Biochemist: Our target is an mRNA interferase from bacteria, a ribonuclease that cuts messenger RNA. Its sequence: MPLEISKFSIFIADLGETLGTEPGKIRPVVVIQTDLLNDAHPSTIVCPLTTNILPKGQPIRVRVSPSRSSGLRQDSEVMVDQIRTIDNRRFLRRIGRLTRGQKERLARAVHLLVCE
The binder is an antibody Fv, and this is the starting design, VH and then VL: VH: EVQLQQSGPELVQPGASVKISCKTSGYSFDLREIHWVKQSHGKSLEWIGGININNGETSYKQSFKDKATLTVDKSSSTAYMELNSLTSEDSAVYYCATSHFEYWGQGTLVTVSA VL: DILLTQSPAILSVSPGERVSFSCRASQSVDQYLHWFQQRINGSPRLLIEYASISLSGIPSRFSGSGSGTDFTLTINSVESEDIADYYCQQTKSTPLTFGSGTKLEIK

The predicted pose of the binder on its target:
Amino acid sequence: MPLEISKFSIFIADLGETLGTEPGKIRPVVVIQTDLLNDAHPSTIVCPLTTNILPKGQPIRVRVSPSRSSGLRQDSEVMVDQIRTIDNRRFLRRIGRLTRGQKERLARAVHLLVCE
Amino acid sequence: EVQLQQSGPELVQPGASVKISCKTSGYSFDLREIHWVKQSHGKSLEWIGGININNGETSYKQSFKDKATLTVDKSSSTAYMELNSLTSEDSAVYYCATSHFEYWGQGTLVTVSA
Amino acid sequence: DILLTQSPAILSVSPGERVSFSCRASQSVDQYLHWFQQRINGSPRLLIEYASISLSGIPSRFSGSGSGTDFTLTINSVESEDIADYYCQQTKSTPLTFGSGTKLEIK
Repeated sequence: MPLEISKFSIFIADLGETLGTEPGKIRPVVVIQTDLLNDAHPSTIVCPLTTNILPKGQPIRVRVSPSRSSGLRQDSEVMVDQIRTIDNRRFLRRIGRLTRGQKERLARAVHLLVCE
Repeated sequence: EVQLQQSGPELVQPGASVKISCKTSGYSFDLREIHWVKQSHGKSLEWIGGININNGETSYKQSFKDKATLTVDKSSSTAYMELNSLTSEDSAVYYCATSHFEYWGQGTLVTVSA
Repeated sequence: DILLTQSPAILSVSPGERVSFSCRASQSVDQYLHWFQQRINGSPRLLIEYASISLSGIPSRFSGSGSGTDFTLTINSVESEDIADYYCQQTKSTPLTFGSGTKLEIK
């Protein structure tokens, strides 16, 4: 079966070489691309996760707690300001998905950062 | 959650063949392959090969290409490894594992006695 | 084939101590390096994948680091249940290979 890519799922992905402030290497990412594209499109819009937790009140970060549903062991944050498109071949493994509250906060953060 | 249940221990004579089963149950987002690993007594783990559970495509470590045959039966969710022409060097515990080695079977002890 | 060399073969420490396991690859595997624990009579258990990513359910005292050819698994405060063999594995290229292992003993 091919790897199923769905919105708000968390994957381990190979982002390639680190360049300046752009996070690279193999790390968790969350899919933010609409499922209307995920069946046919060869690339996917994602936000990387980091364990470098910023001080409270950062609108460009969405906290994701460790859990069975997320698949994460450490507290992490979605780096919304590091939104990017990656080739689907960069996805290595699905490890979980966001909770409803996290999805809502992520959607609001993306809207704030990109649409306002 | 995926569980891998392997067939029981085998005591066989040199020159014989053995077929080990690995039955998968449960669900994983990412279950695409079953890998097979050999662990000789007191030694490290050695990858034998893997099989794609959907299309049956196999890959083998070169040293096992003529020793092991990997197959899958999708209807029973069971992967198989057949070892042929057994010698004492084939005595080991054999494991099956999932695509990312995140779930392992309990191991199958194969003993080749003179 | 990519050779993984683990050193030392045996680590003997007291409970509560910090311990580090070394794995060196014969050529770069980037971050395609994983760590396993195997207790006596048990199956291998995946601890760390892709050099530093921990799976849910793995105790926080385990961490991994490194990239390229030099990798480290660390237990910050060893517990008696950590008595086991520890193996590294690369998945950068076939054949997939494992290191020779490091045995952890607790005094």
Residues are numbered sequentially along each chain. Where on the target does the antibody sit?

Structural biologist: On a patch rich in arginine, next to some greasy strand residues. One caution first: every structure here is modelled, and every effect of a swap is inferred from how a structure prediction model scores the interface, not from a measurement. In the starting model, VL covers target residues Ile12, Asp14, Ile26 and Leu92 with Tyr32, Tyr50 and Ile53, while its Gln31 reaches Lys25 and Ile26. VL Glu49 forms a salt bridge with target Arg93, and the stretch from VL Ser54 to Phe62 runs along Gly71 and Arg73. VH brings Phe29 and Asp30 to Arg93 and Arg94, Asn54 to Met1, Glu102 to Arg93 and Glu1 to Arg68.

Biochemist: Start in CDR-L2. Quick sanity check on VL Ser56→Trp, made on the starting design: gain, loss, or wash?

Structural biologist: A predicted gain, so this mutant becomes the best design so far and Trp56 is carried forward. Ser56 offers the target only a backbone-to-backbone hydrogen bond with Gly71. Trp56 keeps that bond and lays its side chain against Pro66, Ser67, Arg68 and Gly71. The likely reason is the large aromatic surface, which covers a part of the target that serine is too small to reach. VH Asp30 loses its hydrogen bond to the backbone of Arg94 in this model, yet the prediction still improves.

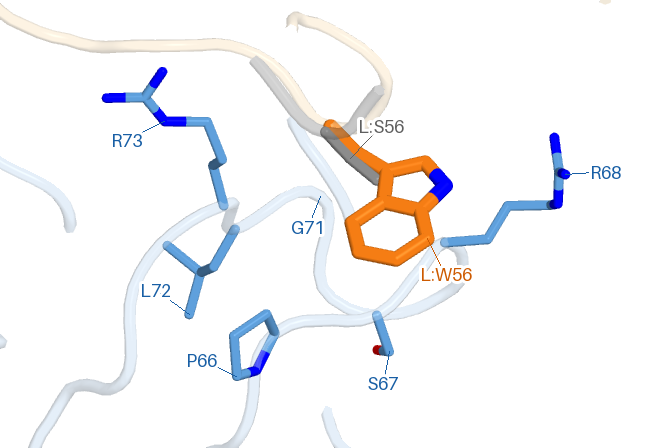
VL Ser56→Trp, with the old side chain in gray, the new one in orange and target residues including Pro66, Ser67, Arg68 and Gly71 in blue. Throughout, dashed lines are the polar contacts of just the one model drawn; some don't hold up in repeat predictions, and the text doesn't count them.

Biochemist: Now CDR-H1. Is the VH Arg32→Met mutant predicted to be the better binder here?

Structural biologist: No, predicted comparable, so the best design so far keeps Arg32. Arginine packs against target Met1, and methionine does the same. Asp30 also regains its contact with Arg93 and its hydrogen bond to the backbone of Arg94, without a visible benefit. Arg32 has no charged partner in the model, which may be why losing its charge costs little.

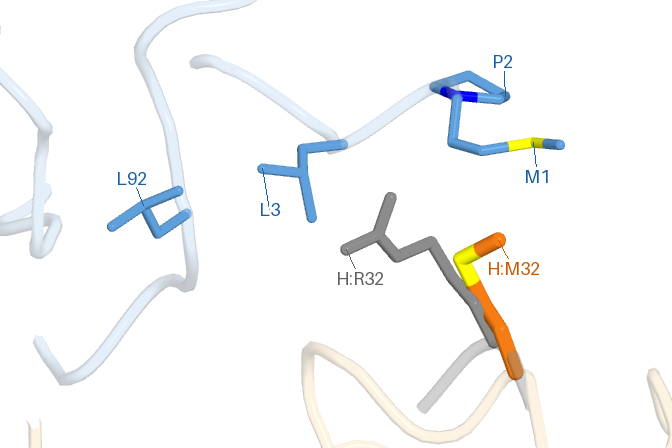
VH Arg32→Met beside target residues Met1, Pro2, Leu3 and Leu92.

Biochemist: VL Glu49 is a framework residue bordering CDR-L2. If we make Glu49→Tyr, do we lose affinity?

Structural biologist: Yes, predicted affinity falls, and by a large margin. Glu49 packs against target Ile12 and Arg93 and forms a salt bridge with Arg93. The model can't place Tyr49 with any confidence, so its new contacts are unknown. What is certain is that tyrosine has no negative charge to pair with an arginine, and that is the probable cost. The best design so far stays as it was.

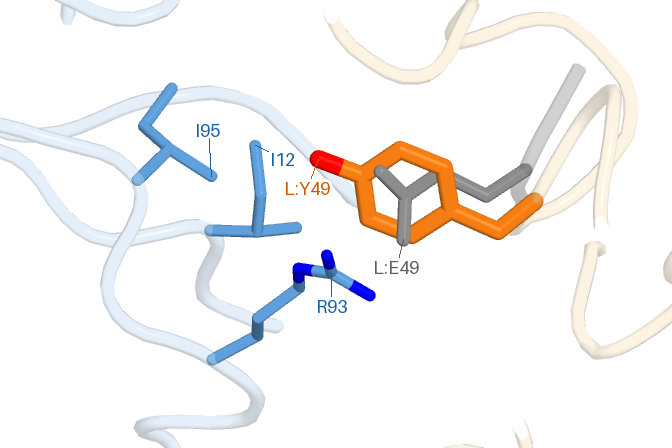
VL Glu49→Tyr with target residues Ile12, Arg93 and Ile95.

Biochemist: Back to position 56, which now holds tryptophan. Should VL Trp56→Gln be avoided?

Structural biologist: Yes, predicted binding drops. Gln56 still touches Ser67, Arg68 and Gly71, but it gives up Pro66 and the backbone-to-backbone hydrogen bond with Gly71. Glu49 also loses its packing on Arg93, though not its salt bridge. Glutamine is smaller and has no aromatic ring, so it probably covers this surface less well. Trp56 stays.

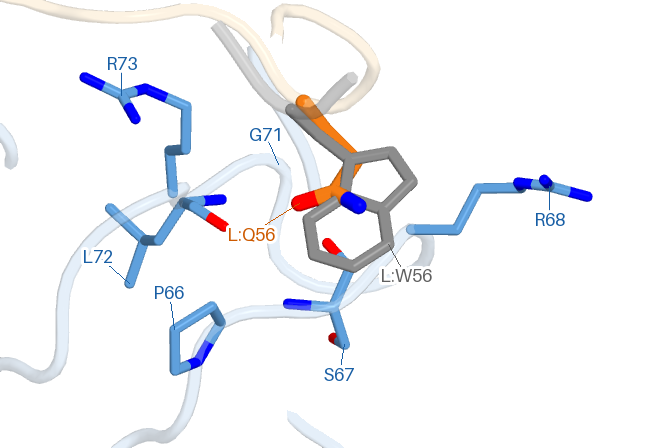
VL Trp56→Gln over target residues Pro66, Ser67, Arg68, Gly71, Leu72 and Arg73.

Biochemist: In CDR-H2, what happens to binding of the target when the binder carries VH Asn54→Thr?

Structural biologist: Binding probably stays level, so Asn54 is kept. In the best design so far, its side chain packs on target Met1 and hydrogen-bonds to that residue's backbone. Thr54 keeps the packing and loses the bond, while VH Arg32 picks up a contact with Leu3. The inference is that this one hydrogen bond contributes little overall.

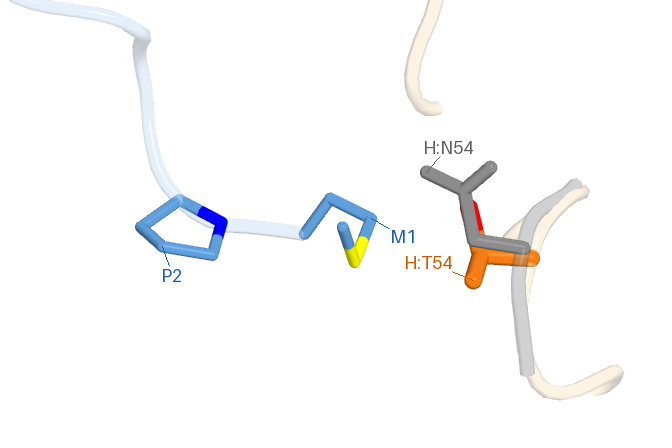
VH Asn54→Thr at target residues Met1 and Pro2.

Biochemist: Quick sanity check on VL Tyr32→Thr, in CDR-L1: gain, loss, or wash?

Structural biologist: A predicted loss. Tyr32 hydrogen-bonds to target Asp14 and packs its ring on Ile26 and Leu92. Thr32 makes no lasting contact with the target at all. It is much smaller and has no ring, so it presumably can't fill the same space. Tyr32 remains in the best design so far.

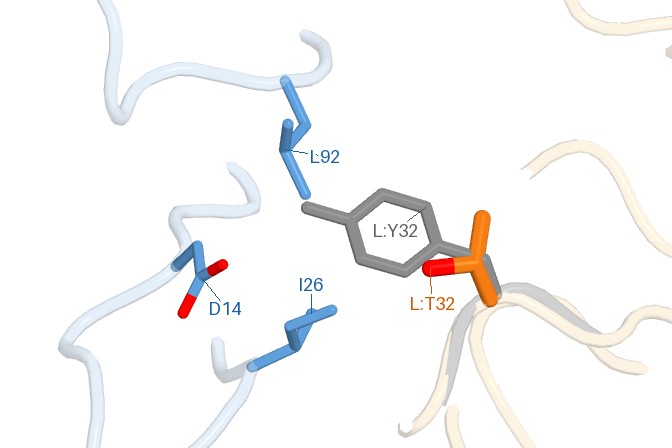
VL Tyr32→Thr with target residues Asp14, Ile26 and Leu92.

Biochemist: VL Leu55 sits between two CDR-L2 positions we have discussed. Is the Leu55→Asn mutant predicted to be the better binder here?

Structural biologist: No, predicted worse. Leu55 only grazes target Gly71, Arg73 and Arg93, and Asn55 grazes Arg73 and Arg93. Around it, Glu49 loses its packing on Arg93, and Trp56 loses its backbone bond with Gly71. Putting a polar side chain in place of a greasy one may be the cost, but these contacts don't settle it. Leucine stays.

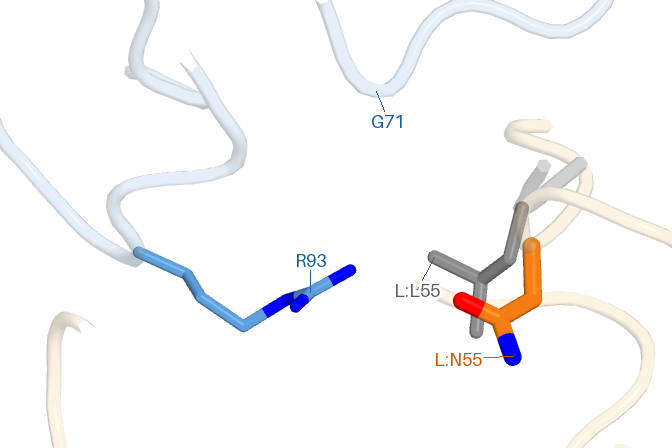
VL Leu55→Asn near target residues Gly71 and Arg93.

Biochemist: Same position, different side chain. If we make VL Leu55→Ile, do we lose affinity?

Structural biologist: No, predicted affinity is kept, though it doesn't rise either, so the best design so far is unchanged. The comparison is useful because Ile55 shows the same contact changes as Asn55, down to the lost Glu49 packing and the lost Trp56 bond. Those losses therefore can't explain why asparagine does worse. Isoleucine is greasy like leucine, which fits the idea that polarity is the problem here.

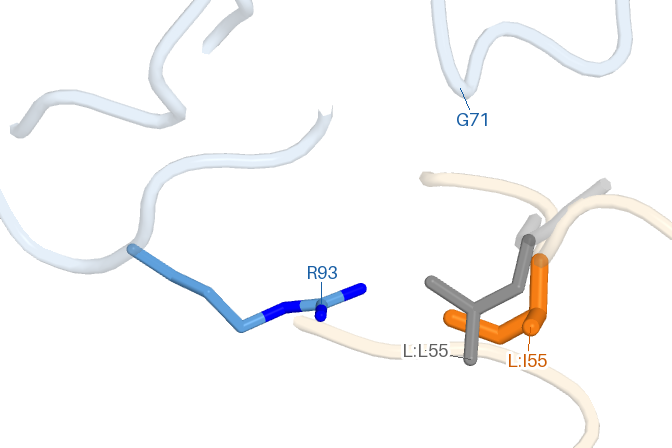
VL Leu55→Ile near target residues Gly71 and Arg93.

Biochemist: Return to CDR-H2 with something bulkier. Should VH Asn54→Tyr be avoided?

Structural biologist: Not necessarily; it's predicted neutral. Tyr54 packs on target Met1 but, like threonine, loses the hydrogen bond to its backbone. Elsewhere the model gains a salt bridge from VH Glu1 to Arg68 and the Asp30 bond to the backbone of Arg94. Those additions don't lift the prediction, and the contacts don't say why. The position seems tolerant of size, and Asn54 stays.

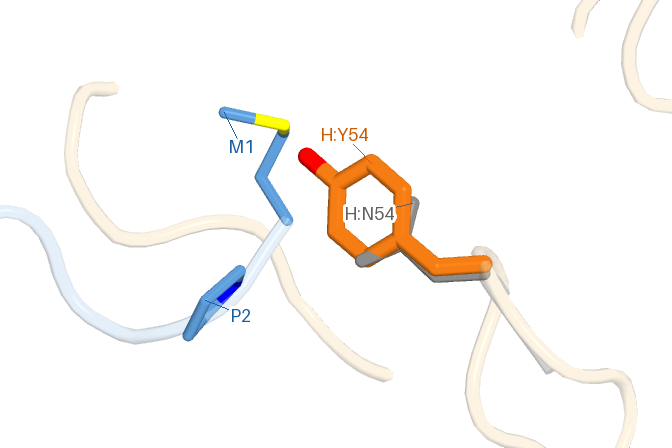
VH Asn54→Tyr at target residues Met1 and Pro2.

Biochemist: Now a triple mutant. What happens to binding of the target when the binder carries VH Arg32→Glu, VL Glu49→Val and VL Ser54→Asp together?

Structural biologist: Binding probably deteriorates, and badly. VH Glu32 merely grazes Met1, Pro2 and Leu3, where arginine packed on Met1. VL Val49 grazes Ile12 and Arg93 and, being uncharged, can't keep the salt bridge. VL Asp54 does gain one with target Arg73, plus a hydrogen bond to Gln74, while Pro59 loses its backbone bond to Arg73. Losing Glu49 is a plausible cause, given the tyrosine result, but three swaps together can't be separated. None is carried forward.

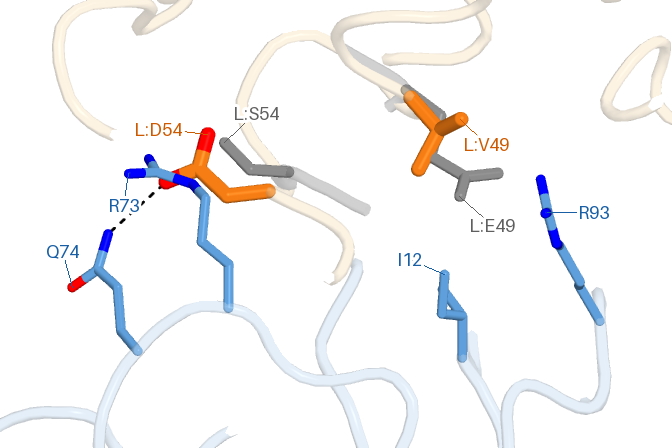
VL Ser54→Asp and Glu49→Val with target residues Ile12, Arg73, Gln74 and Arg93.

Biochemist: Another trio on the best design so far: VH Asp30→Tyr, VL Ile53→Arg and VL Ser54→Gly. Quick sanity check: gain, loss, or wash?

Structural biologist: A predicted loss. VH Tyr30 finds no stable contact, where Asp30 at least brushed Leu3, Leu92, Arg93 and Arg94. VL Arg53 trades Ile26 for Ile95, still packs on Ile12 and hydrogen-bonds to the backbone of Gly71. It also puts a positive charge close to target Arg93, a likely penalty. VL Gly54 drops serine's hydrogen bond and packing on Arg73. VH Phe29 loses Arg94, Glu49 loses its packing on Arg93, and Trp56 loses its bond with Gly71, against one new backbone bond from VL Ile58 to Arg73. The blame can't be divided among the three, and all are dropped.

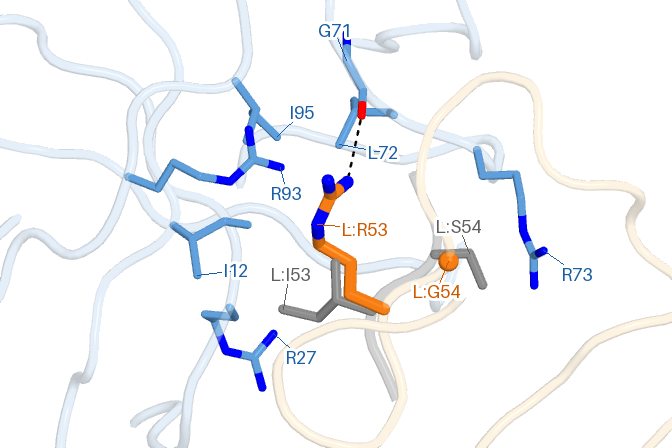
VL Ile53→Arg and Ser54→Gly among target residues including Ile12, Gly71, Arg73, Arg93 and Ile95.

Biochemist: Then take one of them alone. Is the VL Ser54→Gly mutant predicted to be the better binder here?

Structural biologist: Yes, predicted better, so Gly54 joins Trp56 in the best design so far. The contacts don't explain it. Ser54 hydrogen-bonds to target Arg73 and packs on it, whereas Gly54 has no side chain and only skims that residue. The one gain is a contact between VH Arg32 and Leu3. So the serine contact is evidently dispensable in the model, and this swap alone doesn't account for the trio's poor showing.

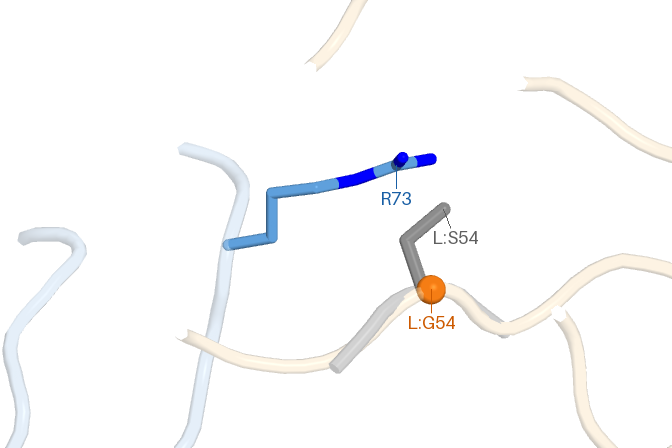
VL Ser54→Gly beside target residue Arg73.

Biochemist: In CDR-H1, if we make VH Phe29→Tyr, do we lose affinity?

Structural biologist: No, predicted affinity is kept, with no clear gain, so Phe29 stays for now. Phenylalanine packs on target Arg94. Tyrosine does too, and also reaches Ile95 and Gly96. Both side chains are aromatic, which probably explains why they're interchangeable, although the extra contacts earn nothing visible.

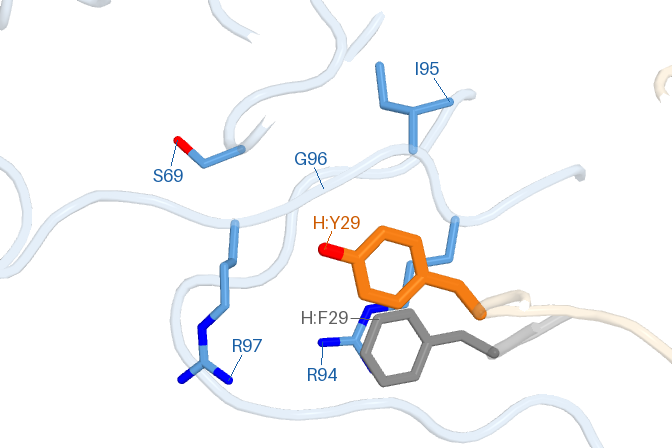
VH Phe29→Tyr with target residues Ser69, Arg94, Ile95, Gly96 and Arg97.

Biochemist: Should the combination of VH Asp30→Tyr, VL Gln31→Tyr and VL Trp56→His be avoided?

Structural biologist: Yes, predicted binding drops a long way. VH Asp30 packs on Leu3 and Arg93 and hydrogen-bonds to the backbone of Arg94; Tyr30 just skims the two arginines. VL Tyr31 still packs on Lys25 and Ile26 but loses glutamine's hydrogen bond to the backbone of Ile26. VL His56 gains hydrogen bonds to the backbones of Ser67 and Leu72, yet gives up Pro66 and the backbone bond with Gly71. Farther away, VH Glu102 loses its salt bridge with Arg93, VH Asn54 its packing on Met1, and VL Glu49 its packing on Arg93. Histidine's smaller ring may contribute, but no single swap can be blamed. The best design so far holds.

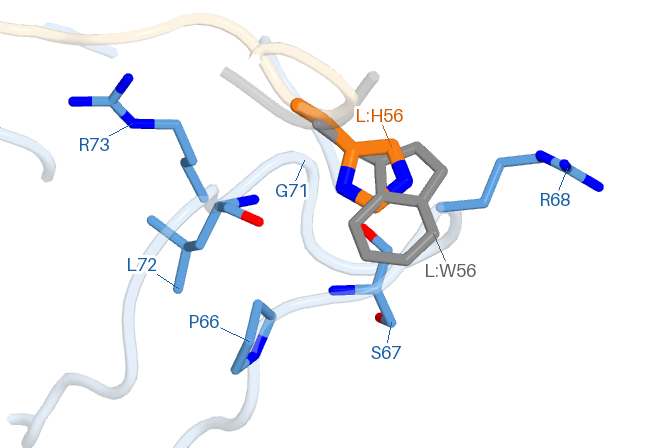
VL Trp56→His over target residues Pro66, Ser67, Arg68, Gly71, Leu72 and Arg73.

Biochemist: What happens to binding of the target when the binder carries VH Phe29→Ile, VH Leu31→Met and VL Tyr32→Trp?

Structural biologist: Binding probably deteriorates. VH Ile29 packs on Glu4 and Arg94 but is no longer aromatic. VH position 31 makes no steady contact with either side chain. VL Trp32 keeps tyrosine's packing on Ile26 and Leu92 and loses the hydrogen bond to Asp14, a plausible cost. VH Arg32 also loses Leu3, and VL Glu49 its packing on Arg93. With three swaps at once, the cause stays open, and none is kept.

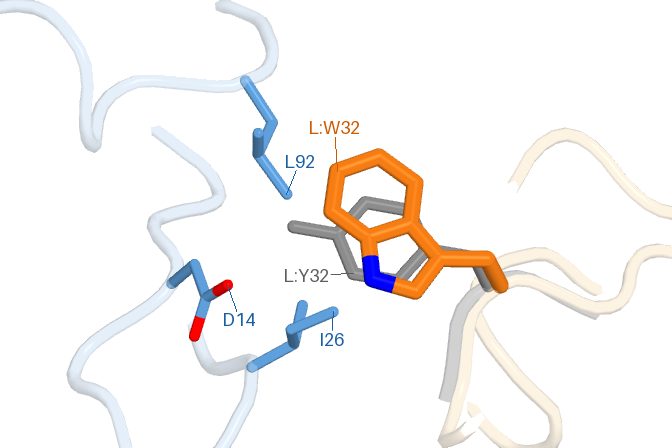
VL Tyr32→Trp with target residues Asp14, Ile26 and Leu92.

Biochemist: Three swaps in VH: Phe29→Tyr, Asp30→Asn and Glu102→Asp. Quick sanity check: gain, loss, or wash?

Structural biologist: A predicted gain, and all three are carried forward. Tyr29 packs on Arg94, as phenylalanine did. Asn30 keeps the hydrogen bond to the backbone of Arg94 and packs on Arg93 and Arg94, giving up Leu3. Asp102, in CDR-H3, keeps the salt bridge with Arg93, as expected from its unchanged charge. In VL, Gly54 gains a backbone bond to Arg73, while Glu49 loses its packing on Arg93 but not its salt bridge. Phe29→Tyr alone was neutral, so the improvement probably needs one or both of the others, and neither has been tried alone.

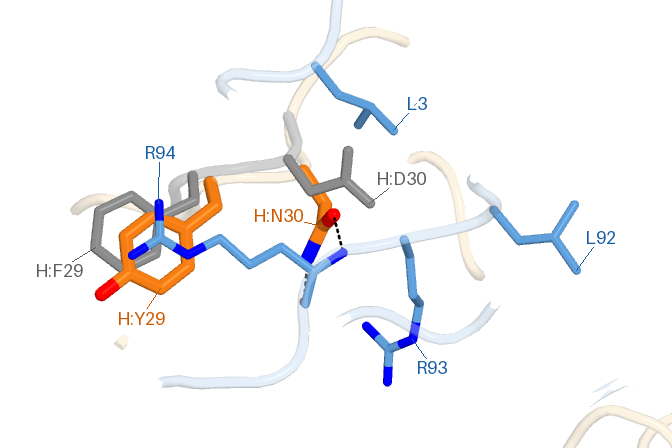
VH Asp30→Asn and Phe29→Tyr with target residues Leu3, Leu92, Arg93 and Arg94.

Biochemist: Where does that leave us overall?

Structural biologist: That mutant is the overall best, predicted far better than the start. It carries VH Tyr29, Asn30 and Asp102, with VL Gly54 and Trp56. The full design, VH and then VL: VH: EVQLQQSGPELVQPGASVKISCKTSGYSYNLREIHWVKQSHGKSLEWIGGININNGETSYKQSFKDKATLTVDKSSSTAYMELNSLTSEDSAVYYCATSHFDYWGQGTLVTVSA VL: DILLTQSPAILSVSPGERVSFSCRASQSVDQYLHWFQQRINGSPRLLIEYASIGLWGIPSRFSGSGSGTDFTLTINSVESEDIADYYCQQTKSTPLTFGSGTKLEIK

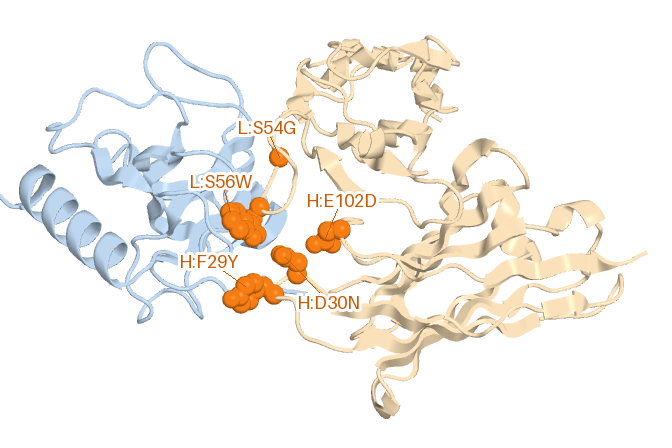
The whole final complex, with the target in pale blue, the binder in pale orange and the side chains that differ from the start as orange spheres.

Biochemist: So what does this target want from a binder?

Structural biologist: The predictions favor a negative charge facing Arg93. VL Glu49 is the clearest case: tyrosine there is costly, and valine appears only in a failed trio. VH 102 keeps an acid throughout, and either length forms the salt bridge. They also favor broad aromatic surface at VL 56, where tryptophan beats serine and glutamine, and histidine appears only in a losing trio. VL 32 wants tyrosine, for both its ring and its bond to Asp14. Threonine fails there, and tryptophan remains unproven because it came with other swaps.

VL 55 should stay greasy: leucine or isoleucine, not asparagine. VL 54 does best as glycine, for reasons the contacts don't show. In VH, position 29 accepts either phenylalanine or tyrosine, and position 30 looks suited to a small polar side chain, since tyrosine there appears only in losing trios. VH 54 is forgiving, as is VH 32 between arginine and methionine. I'd be wary of adding positive charge near Arg93, as with arginine at VL 53, though that was never tested alone. VL Tyr50 and VH His100 also touch the target, but with no swaps tried there, their importance is unknown.